# Shaping a minibinder against a VapC toxin

The target is a bacterial VapC family toxin, the ribonuclease partner of a type II toxin-antitoxin system. The site we will study is formed by helices and neighbouring loops, and it mixes hydrophobic, polar and charged side chains.

Target sequence: MKKYLLDTNTIIYALNKGFKFPNNEYLVSIITEIELFSYSNLTKKDEESLELALSKFQSIELTSNIKEETIKTRRKSKIKLPDSIIVATAIVQNATLVTSDKQLINSQIVETISLEQL

Starting binder, 90 residues long: DEEEEEALKEFVRERLGGEDDEEVEEILEIMLRFRLIMRRIYRSRRDDDDDDDDFFDEDDDDDSDDSASYFFFDFDILYEAFMEKREQKQ

This is the structural model for those sequences.
Amino acid sequence: MKKYLLDTNTIIYALNKGFKFPNNEYLVSIITEIELFSYSNLTKKDEESLELALSKFQSIELTSNIKEETIKTRRKSKIKLPDSIIVATAIVQNATLVTSDKQLINSQIVETISLEQL
Amino acid sequence: DEEEEEALKEFVRERLGGEDDEEVEEILEIMLRFRLIMRRIYRSRRDDDDDDDDFFDEDDDDDSDDSASYFFFDFDILYEAFMEKREQKQ
Repeated sequence: MKKYLLDTNTIIYALNKGFKFPNNEYLVSIITEIELFSYSNLTKKDEESLELALSKFQSIELTSNIKEETIKTRRKSKIKLPDSIIVATAIVQNATLVTSDKQLINSQIVETISLEQL
Repeated sequence: DEEEEEALKEFVRERLGGEDDEEVEEILEIMLRFRLIMRRIYRSRRDDDDDDDDFFDEDDDDDSDDSASYFFFDFDILYEAFMEKREQKQ
């Protein structure tokens, strides 16, 4: 069983397209959770449905280790803060980052795959 | 919309094995709301211009409400999550 962390756009795309996740360990950063629930005009029932779907993923908190790794990532690159936290979360968790973001892929700071490679 | 609802009811009926109508209605509402909110989030993020194209653009822009093909996303994940929550209450 492998660990995969999905970035925000990847999880949105996968859920919109009905992607069937193979039996692996799937993670999201707390940043992704914040971004999804920050969408305006969510009703309480919308939030309940989103919480239920996200219960299948493990949300990873912004720990001190992730903070330190985020700082290192930003020193190496021009990656913006939210994406730097996502990359750092993948590094600390020893997870492969599932992304289509060319900046993150080309940075080679963490192992990446596309959603189609799952 | 009536085709979507009928397909979802059949999916839920098969999995619940004749459970009462309240449970069927509850999970149906959850699935329909999730589809609606994920669609709105997806559209909102596609309009967000962040200086590169890091978004999956398969595009179908689709207001075609041919809902049978789009409605299949998420059934299994939401159904499994709903059933796990139901078991935790027991």

All the structures and effects on binding described here are computed predictions, not laboratory measurements. Each mutant is made from the running best, initially the starting binder, and compared with it.

## The binder's helices and connecting loop

Does R33Y + R45L show enhanced affinity over the starting binder? No, predicted affinity is diminished. Two arginines on the binder's second helix give up their charge for more hydrophobic side chains. Neither design can be placed reliably on the target, so contacts cannot tell us why this hurts.

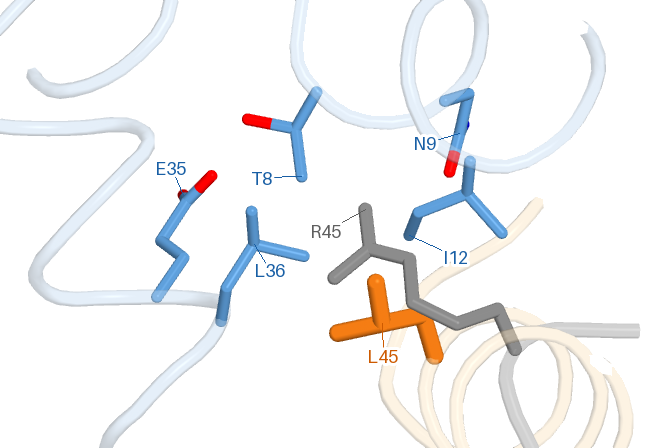
R45L, with the old side chain in gray, the new one in orange and target residues, including Asn9, Ile12 and Leu36, in blue. These views use one predicted model apiece and draw its polar contacts as dashes; a bond that most other predictions lack is treated as absent in the text.

Would you expect M38K + D60Y to destabilise the complex? Yes, it is predicted to be less stable. The second helix gains a positive charge and the loop trades an acid for an aromatic ring, with the binding geometry still uncertain.

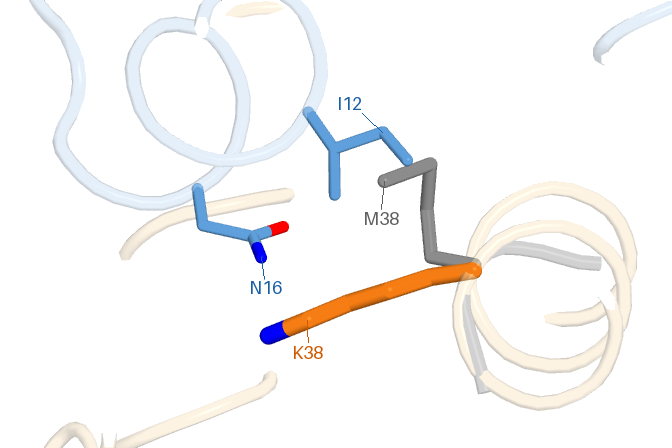
M38K beside target Ile12 and Asn16, with the old binder laid onto the new pose.

Does M38Y + S44H + D53W + D74V give the target a stronger partner? No, a weaker one is predicted. Three rings arrive and two acids leave, but without a dependable pose we cannot single out a cause.

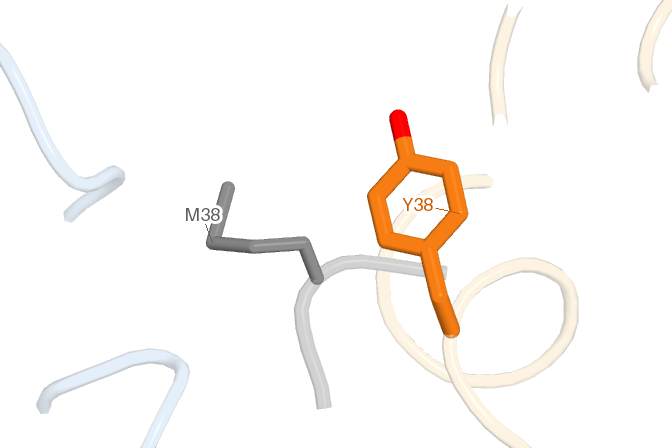
M38Y, with the old binder laid onto the new pose and no target residue near enough to draw.

What does E29Q + F34L + Y42S + F82M do to binding? Nothing notable; predicted binding holds steady. Removing an acid and three aromatic rings leaves the binder as hard to place as before, and the changes are not kept.

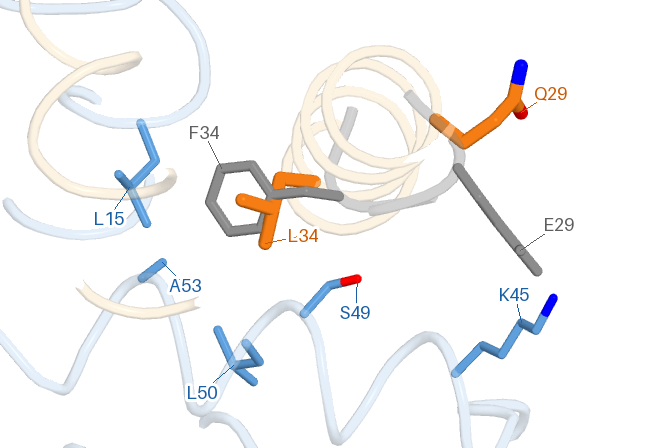
F34L and E29Q among target Leu15, Lys45, Ser49, Leu50 and Ala53.

Is affinity enhanced by Y42Q + F56L + D60E? No, computed affinity falls. Two aromatic rings disappear and a loop acid lengthens, again with no trustworthy contacts to explain the result.

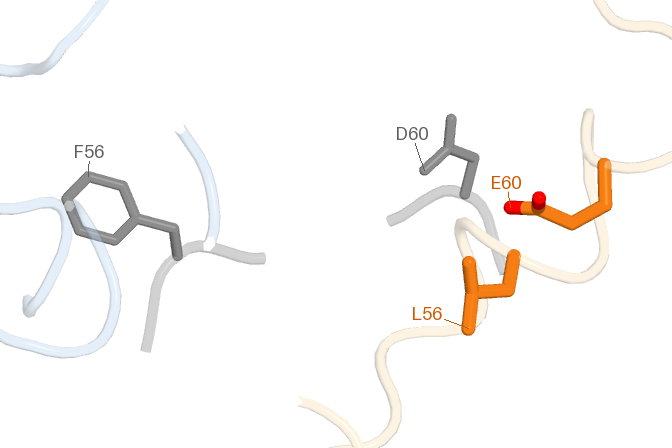
F56L and D60E, with the old binder laid onto the new pose and no target residue within drawing range.

Would R33H + E84Y destabilise the complex? Yes, modelled stability drops. The second and fourth helices each exchange a charged residue for a ring, and the pose remains unresolved. The starting binder is still the running best.

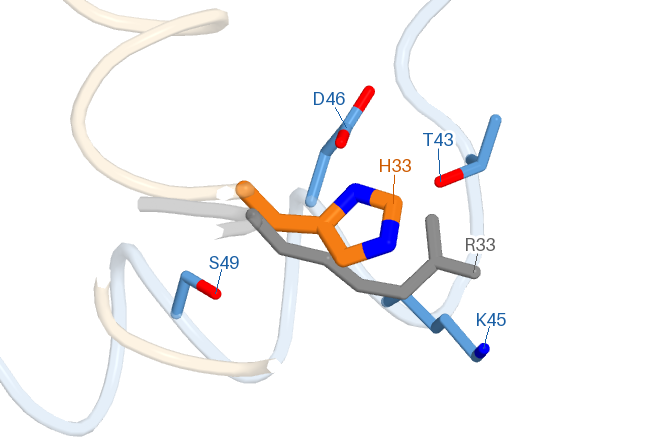
R33H near target Thr43, Lys45, Asp46 and Ser49.

Could R45K + F55Y + K85R give the target a stronger partner? Yes, a stronger one is predicted, and all three changes carry forward. The binder now takes a well-defined pose. Its Lys45 hydrogen-bonds to target Asn9 and rests against target Ile12, while its Arg85 lies against target Leu52.

In the loop, binder Tyr55 nestles among target Asn9, Thr10, Tyr13 and Ser100 and hydrogen-bonds to that threonine. Tyrosine adds a hydroxyl to phenylalanine's ring, which plausibly suits such polar surroundings, although the gain belongs to the three changes together.

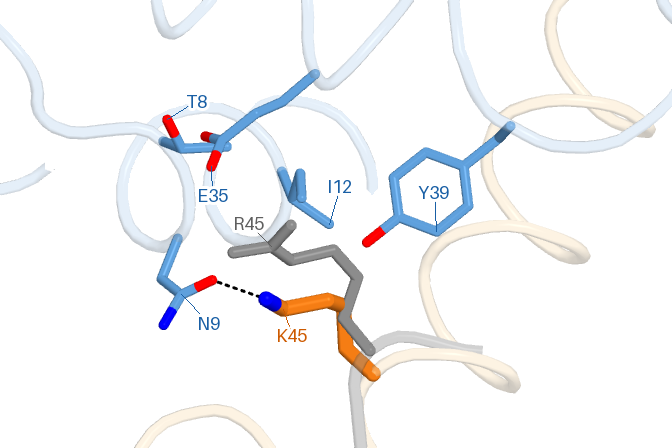
R45K beside target residues including Asn9, Ile12 and Glu35.

## Around target Leu52, Ile12 and Asn16

What does E84Q + R85L do to binding? It weakens predicted binding, and the pose becomes uncertain. In the running best, binder Glu84 forms a salt bridge with target Lys56, which neutral glutamine cannot reproduce. Leucine might seem a natural neighbour for target Leu52, but it lacks the reach and charge of binder Arg85. Either loss could matter.

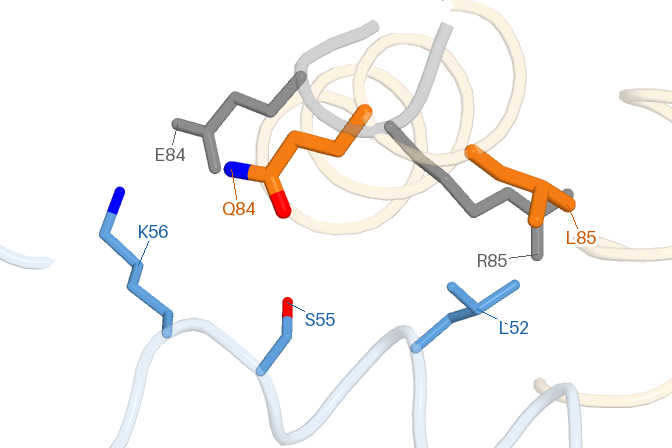
R85L and E84Q near target Leu52, Ser55 and Lys56.

Does R39K + Y42N + Y70F + A81T show enhanced affinity? No, predicted affinity is greatly diminished. Before the changes, binder Arg39 only grazes target Asn16, while binder Tyr42 rests against it. Binder Tyr70 contacts target Lys17, and binder Ala81 fits against target Leu52 and Lys56. The mutant has no reliable pose, perhaps because it loses ring surface at position 42 or crowds position 81 with a branched side chain.

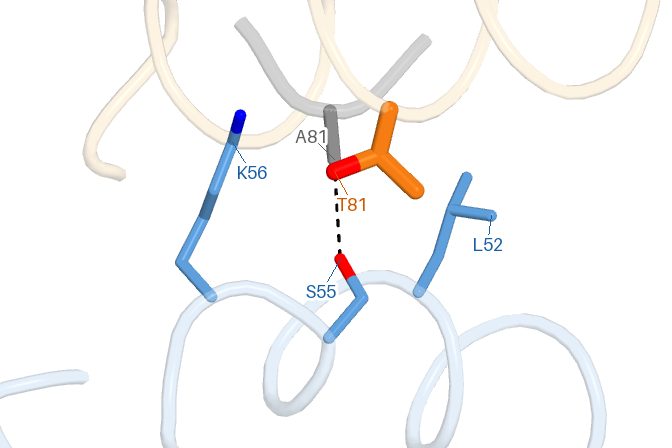
A81T beside target Leu52, Ser55 and Lys56.

Would you expect I41M + A81P to destabilise the complex? No, it is predicted to be much more stable, and this mutant becomes the running best. Binder Ile41 touches target Ile12 and Tyr39; methionine keeps both and also reaches target Leu36 and Leu50. A longer, flexible, unbranched side chain seems to fill this hydrophobic pocket better.

Proline often disrupts helices, yet binder Pro81 sits against target Leu52 and Ser55. Elsewhere, binder Arg35 gains a hydrogen bond to the backbone of target Leu15, while binder Phe34 and Ile37 lose some packing. We cannot divide the credit between the two changes.

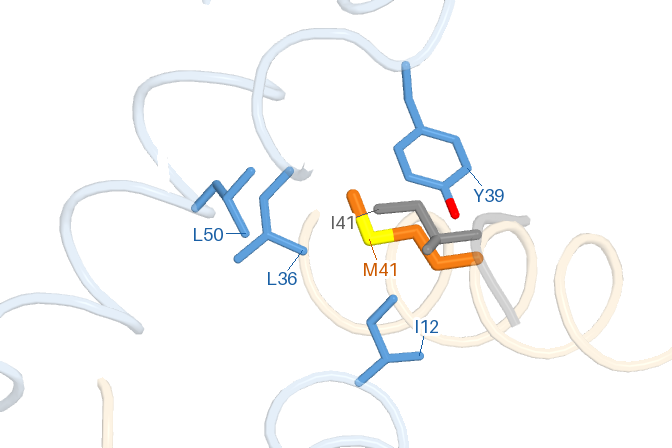
I41M among target Ile12, Leu36, Tyr39 and Leu50.

Does R33N + I37T + M41E + D52N make a stronger partner? No, a far weaker one is predicted, with no settled pose. Binder Arg33 can no longer form its salt bridge with target Asp46, and binder Ile37, which lies against the same acid, becomes smaller and polar. Glutamate at position 41 would bring a charge into the hydrophobic pocket. These costs probably outweigh any relief from neutralising binder Asp52 near target Asp101.

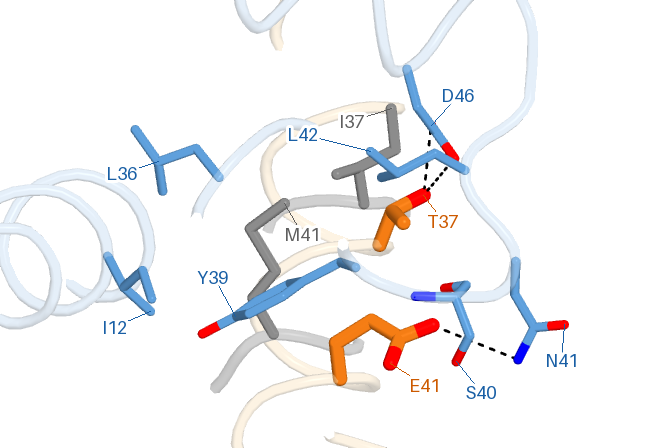
M41E and I37T with target residues including Ile12, Leu36, Tyr39 and Asp46.

What does E29D + L78P + R85G do to binding? It sharply weakens predicted binding. Binder Leu78 covers target Leu52 and Ala53, whereas proline merely brushes target Ser55. Glycine loses binder Arg85's contact with target Leu52 and its salt bridges to target Glu48 and Glu51. The shorter acid at position 29 also pulls back from target Lys45. Beyond the lost contacts, proline and glycine may unsettle the fourth helix.

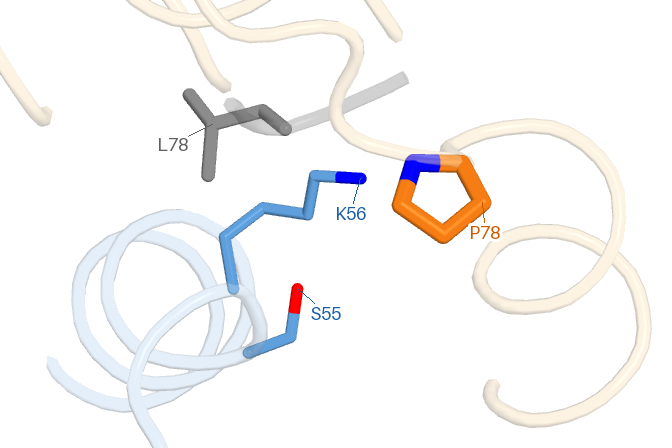
L78P near target Ser55 and Lys56, with the old binder laid onto the new pose.

Is affinity enhanced by R35F + D52E? No, computed affinity falls steeply. Binder Arg35 hydrogen-bonds to the backbone of target Leu15 and Asn16, but phenylalanine has no side-chain donor and finds no lasting contact. Binder Glu52 makes none either, where aspartate sits near the like charge of target Asp101. Losing the backbone bonds is the likelier cause, though it is not isolated.

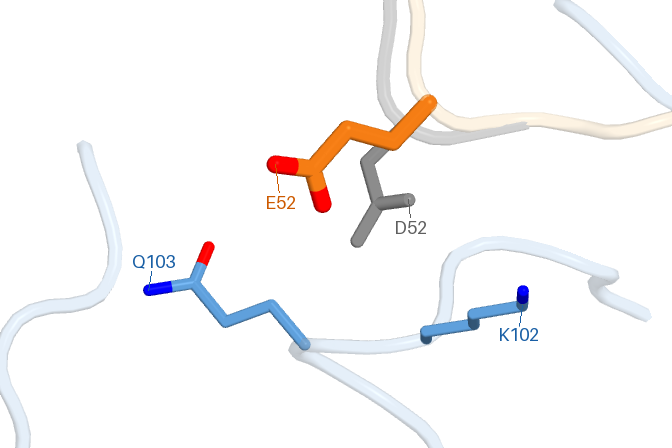
D52E near target Lys102 and Gln103.

Would I30K + M41G + D53N destabilise the complex? Yes, severely in the prediction, and no dependable pose remains. Lysine puts a charge where binder Ile30 meets target Ser49 and Leu52, and glycine removes the side chain that fills the hydrophobic pocket. Asparagine is a gentler replacement for binder Asp53, which hydrogen-bonds to target Asn9 and Ser100. Lost hydrophobic packing is a reasonable suspicion.

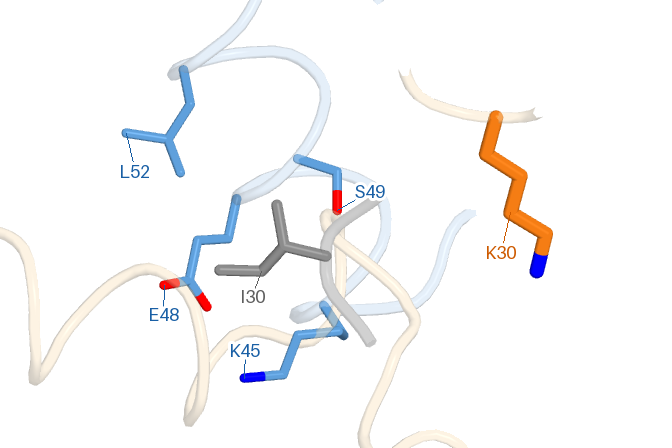
I30K near target Lys45, Glu48, Ser49 and Leu52, with the mutant laid onto the earlier design's pose.

## The surface around target Leu15

Could A7K + E29D + F73W + I77F give the target a stronger partner? Yes, the predicted partner is stronger, and all four changes are kept. Binder Trp73 retains phenylalanine's contacts with target Leu15 and Gly18, extends to target Phe19, and hydrogen-bonds to the backbone of the latter two. Where binder Ile77 scarcely reaches the surface, Phe77 presses against target Leu15, Ala53, Lys56 and Phe57, and its backbone hydrogen-bonds to that lysine.

Binder Lys7 has no steady contact, and binder Asp29 only skims target Lys45. The larger aromatics therefore offer the most plausible explanation. Because E29D is accommodated here, the earlier loss with E29D + L78P + R85G probably arises in the fourth helix.

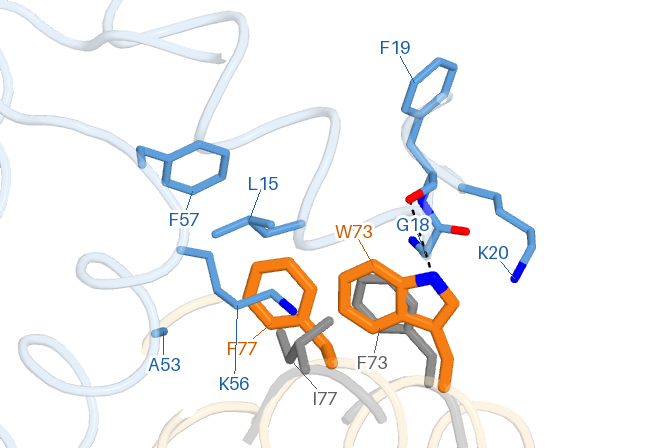
F73W and I77F against target residues including Leu15, Gly18, Phe19, Lys56 and Phe57.

## Around target Asp46 and Asn9

What does R33S + D53N do to binding? Nothing notable; modelled binding holds steady, and the running best stays. Binder Ser33 replaces arginine's salt bridge to target Asp46 with hydrogen bonds to that residue's side chain and backbone. Binder Asn53 gives up aspartate's hydrogen bonds to target Asn9 and Ser100, while binder Asp52 gains a backbone bond with target Lys102. These exchanges may roughly cancel.

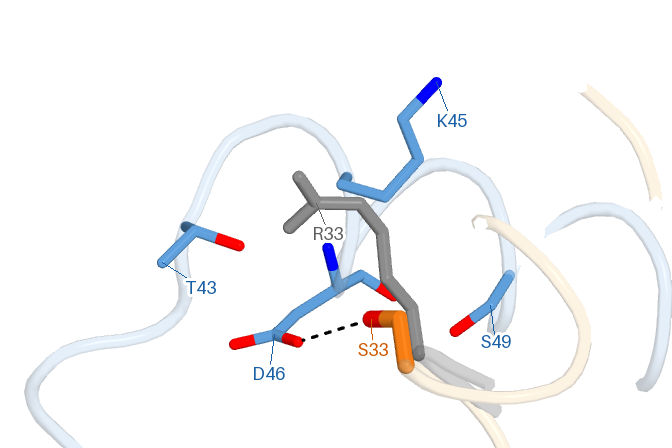
R33S beside target Thr43, Lys45, Asp46 and Ser49.

Does D1S + R33S + D53N show enhanced affinity over the running best? No, predicted affinity is comparable, and nothing is carried forward. The binder's first residue has no lasting target contact in either form. Binder Ser33 again hydrogen-bonds to target Asp46, and binder Asn53 simply rests against target Ser100.

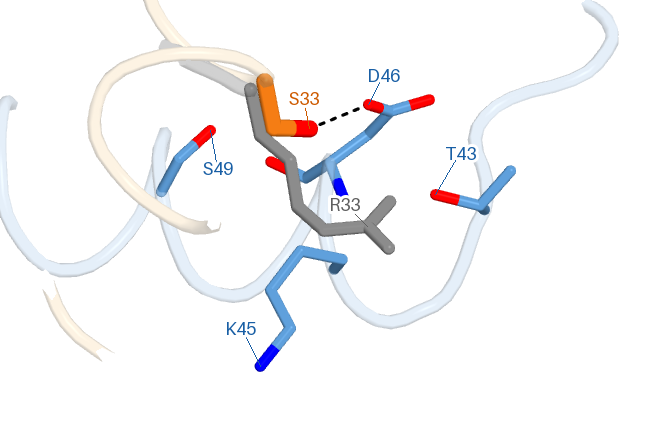
R33S in this mutant, with target Thr43, Lys45, Asp46 and Ser49.

Would you expect D53N + K89R to destabilise the complex? No, predicted stability stays about the same, and the running best is retained. Binder position 89 does not engage the target before or after, and binder Asn53 only brushes target Asn9 and Ser100. Aspartate's hydrogen bonds thus look dispensable, which points to the other two changes in I30K + M41G + D53N as the cause of that loss.

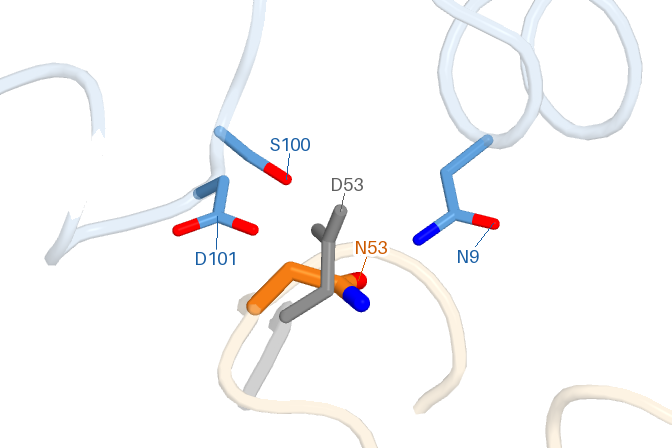
D53N near target Asn9, Ser100 and Asp101.

Does Y42N + K45W + F77D make a stronger partner? No, a far weaker one is predicted, and its placement is unreliable. Asparagine removes the binder ring that lies against target Tyr13, Asn16 and Lys17. Bulky tryptophan replaces the slender lysine that bonds to target Asn9, and aspartate offers a charge to the largely hydrophobic patch beneath binder Phe77. Any of these could contribute.

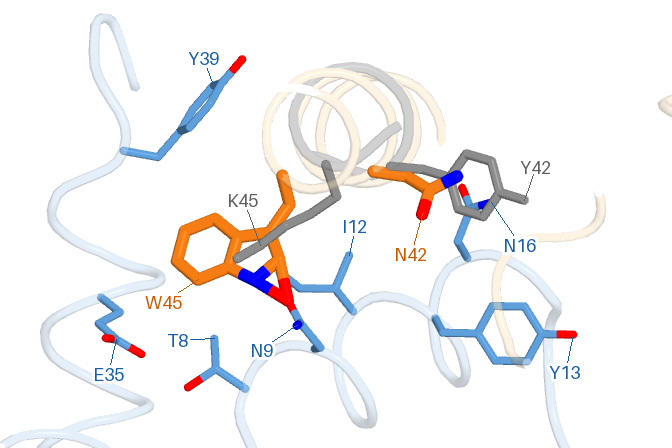
K45W and Y42N among target residues including Asn9, Ile12, Tyr13 and Asn16.

## The whole interface

The overall best design carries A7K + E29D + I41M + R45K + F55Y + F73W + I77F + A81P + K85R. It is predicted to bind far better than the starting binder, with a confidently modelled interface.

Final sequence: DEEEEEKLKEFVRERLGGEDDEEVEEILDIMLRFRLIMRRMYRSKRDDDDDDDDYFDEDDDDDSDDSASYFFWDFDFLYEPFMERREQKQ

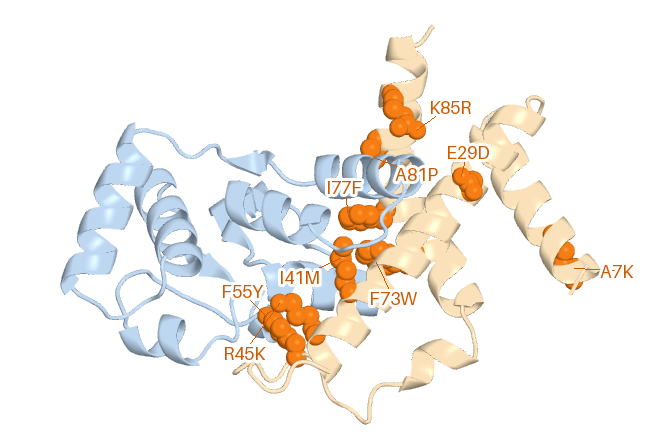
The final complex, with the target in pale blue, the binder in pale orange and side chains that differ from the start as orange spheres.

So what does this target want from a binder? The predictions favour broad hydrophobic packing from two helices. On the second, flexible Met41 reaches the pocket formed by target Ile12, Leu36 and Tyr39, while aliphatic Ile30 meets target Leu52. On the fourth, large aromatics at positions 73 and 77 cover the surface around target Leu15, and binder Leu78, Pro81 and Arg85 gather around target Leu52.

Around that core, the predictions favour long hydrogen-bond donors: binder Arg35 for the backbone of target Leu15 and Asn16, and binder Lys45 for target Asn9. Tyrosines at binder positions 42 and 55 suit the more polar surface around target Tyr13. There is some freedom at binder positions 33 and 53, which accept serine and asparagine respectively.

Since the changes come in groups, the warnings about single positions are inferences. The predictions favour keeping charge away from binder positions 30, 41 and 77, and avoiding glycine at 41 or 85, proline at 78, asparagine at 42, and aromatic rings in place of the donors at 35 and 45.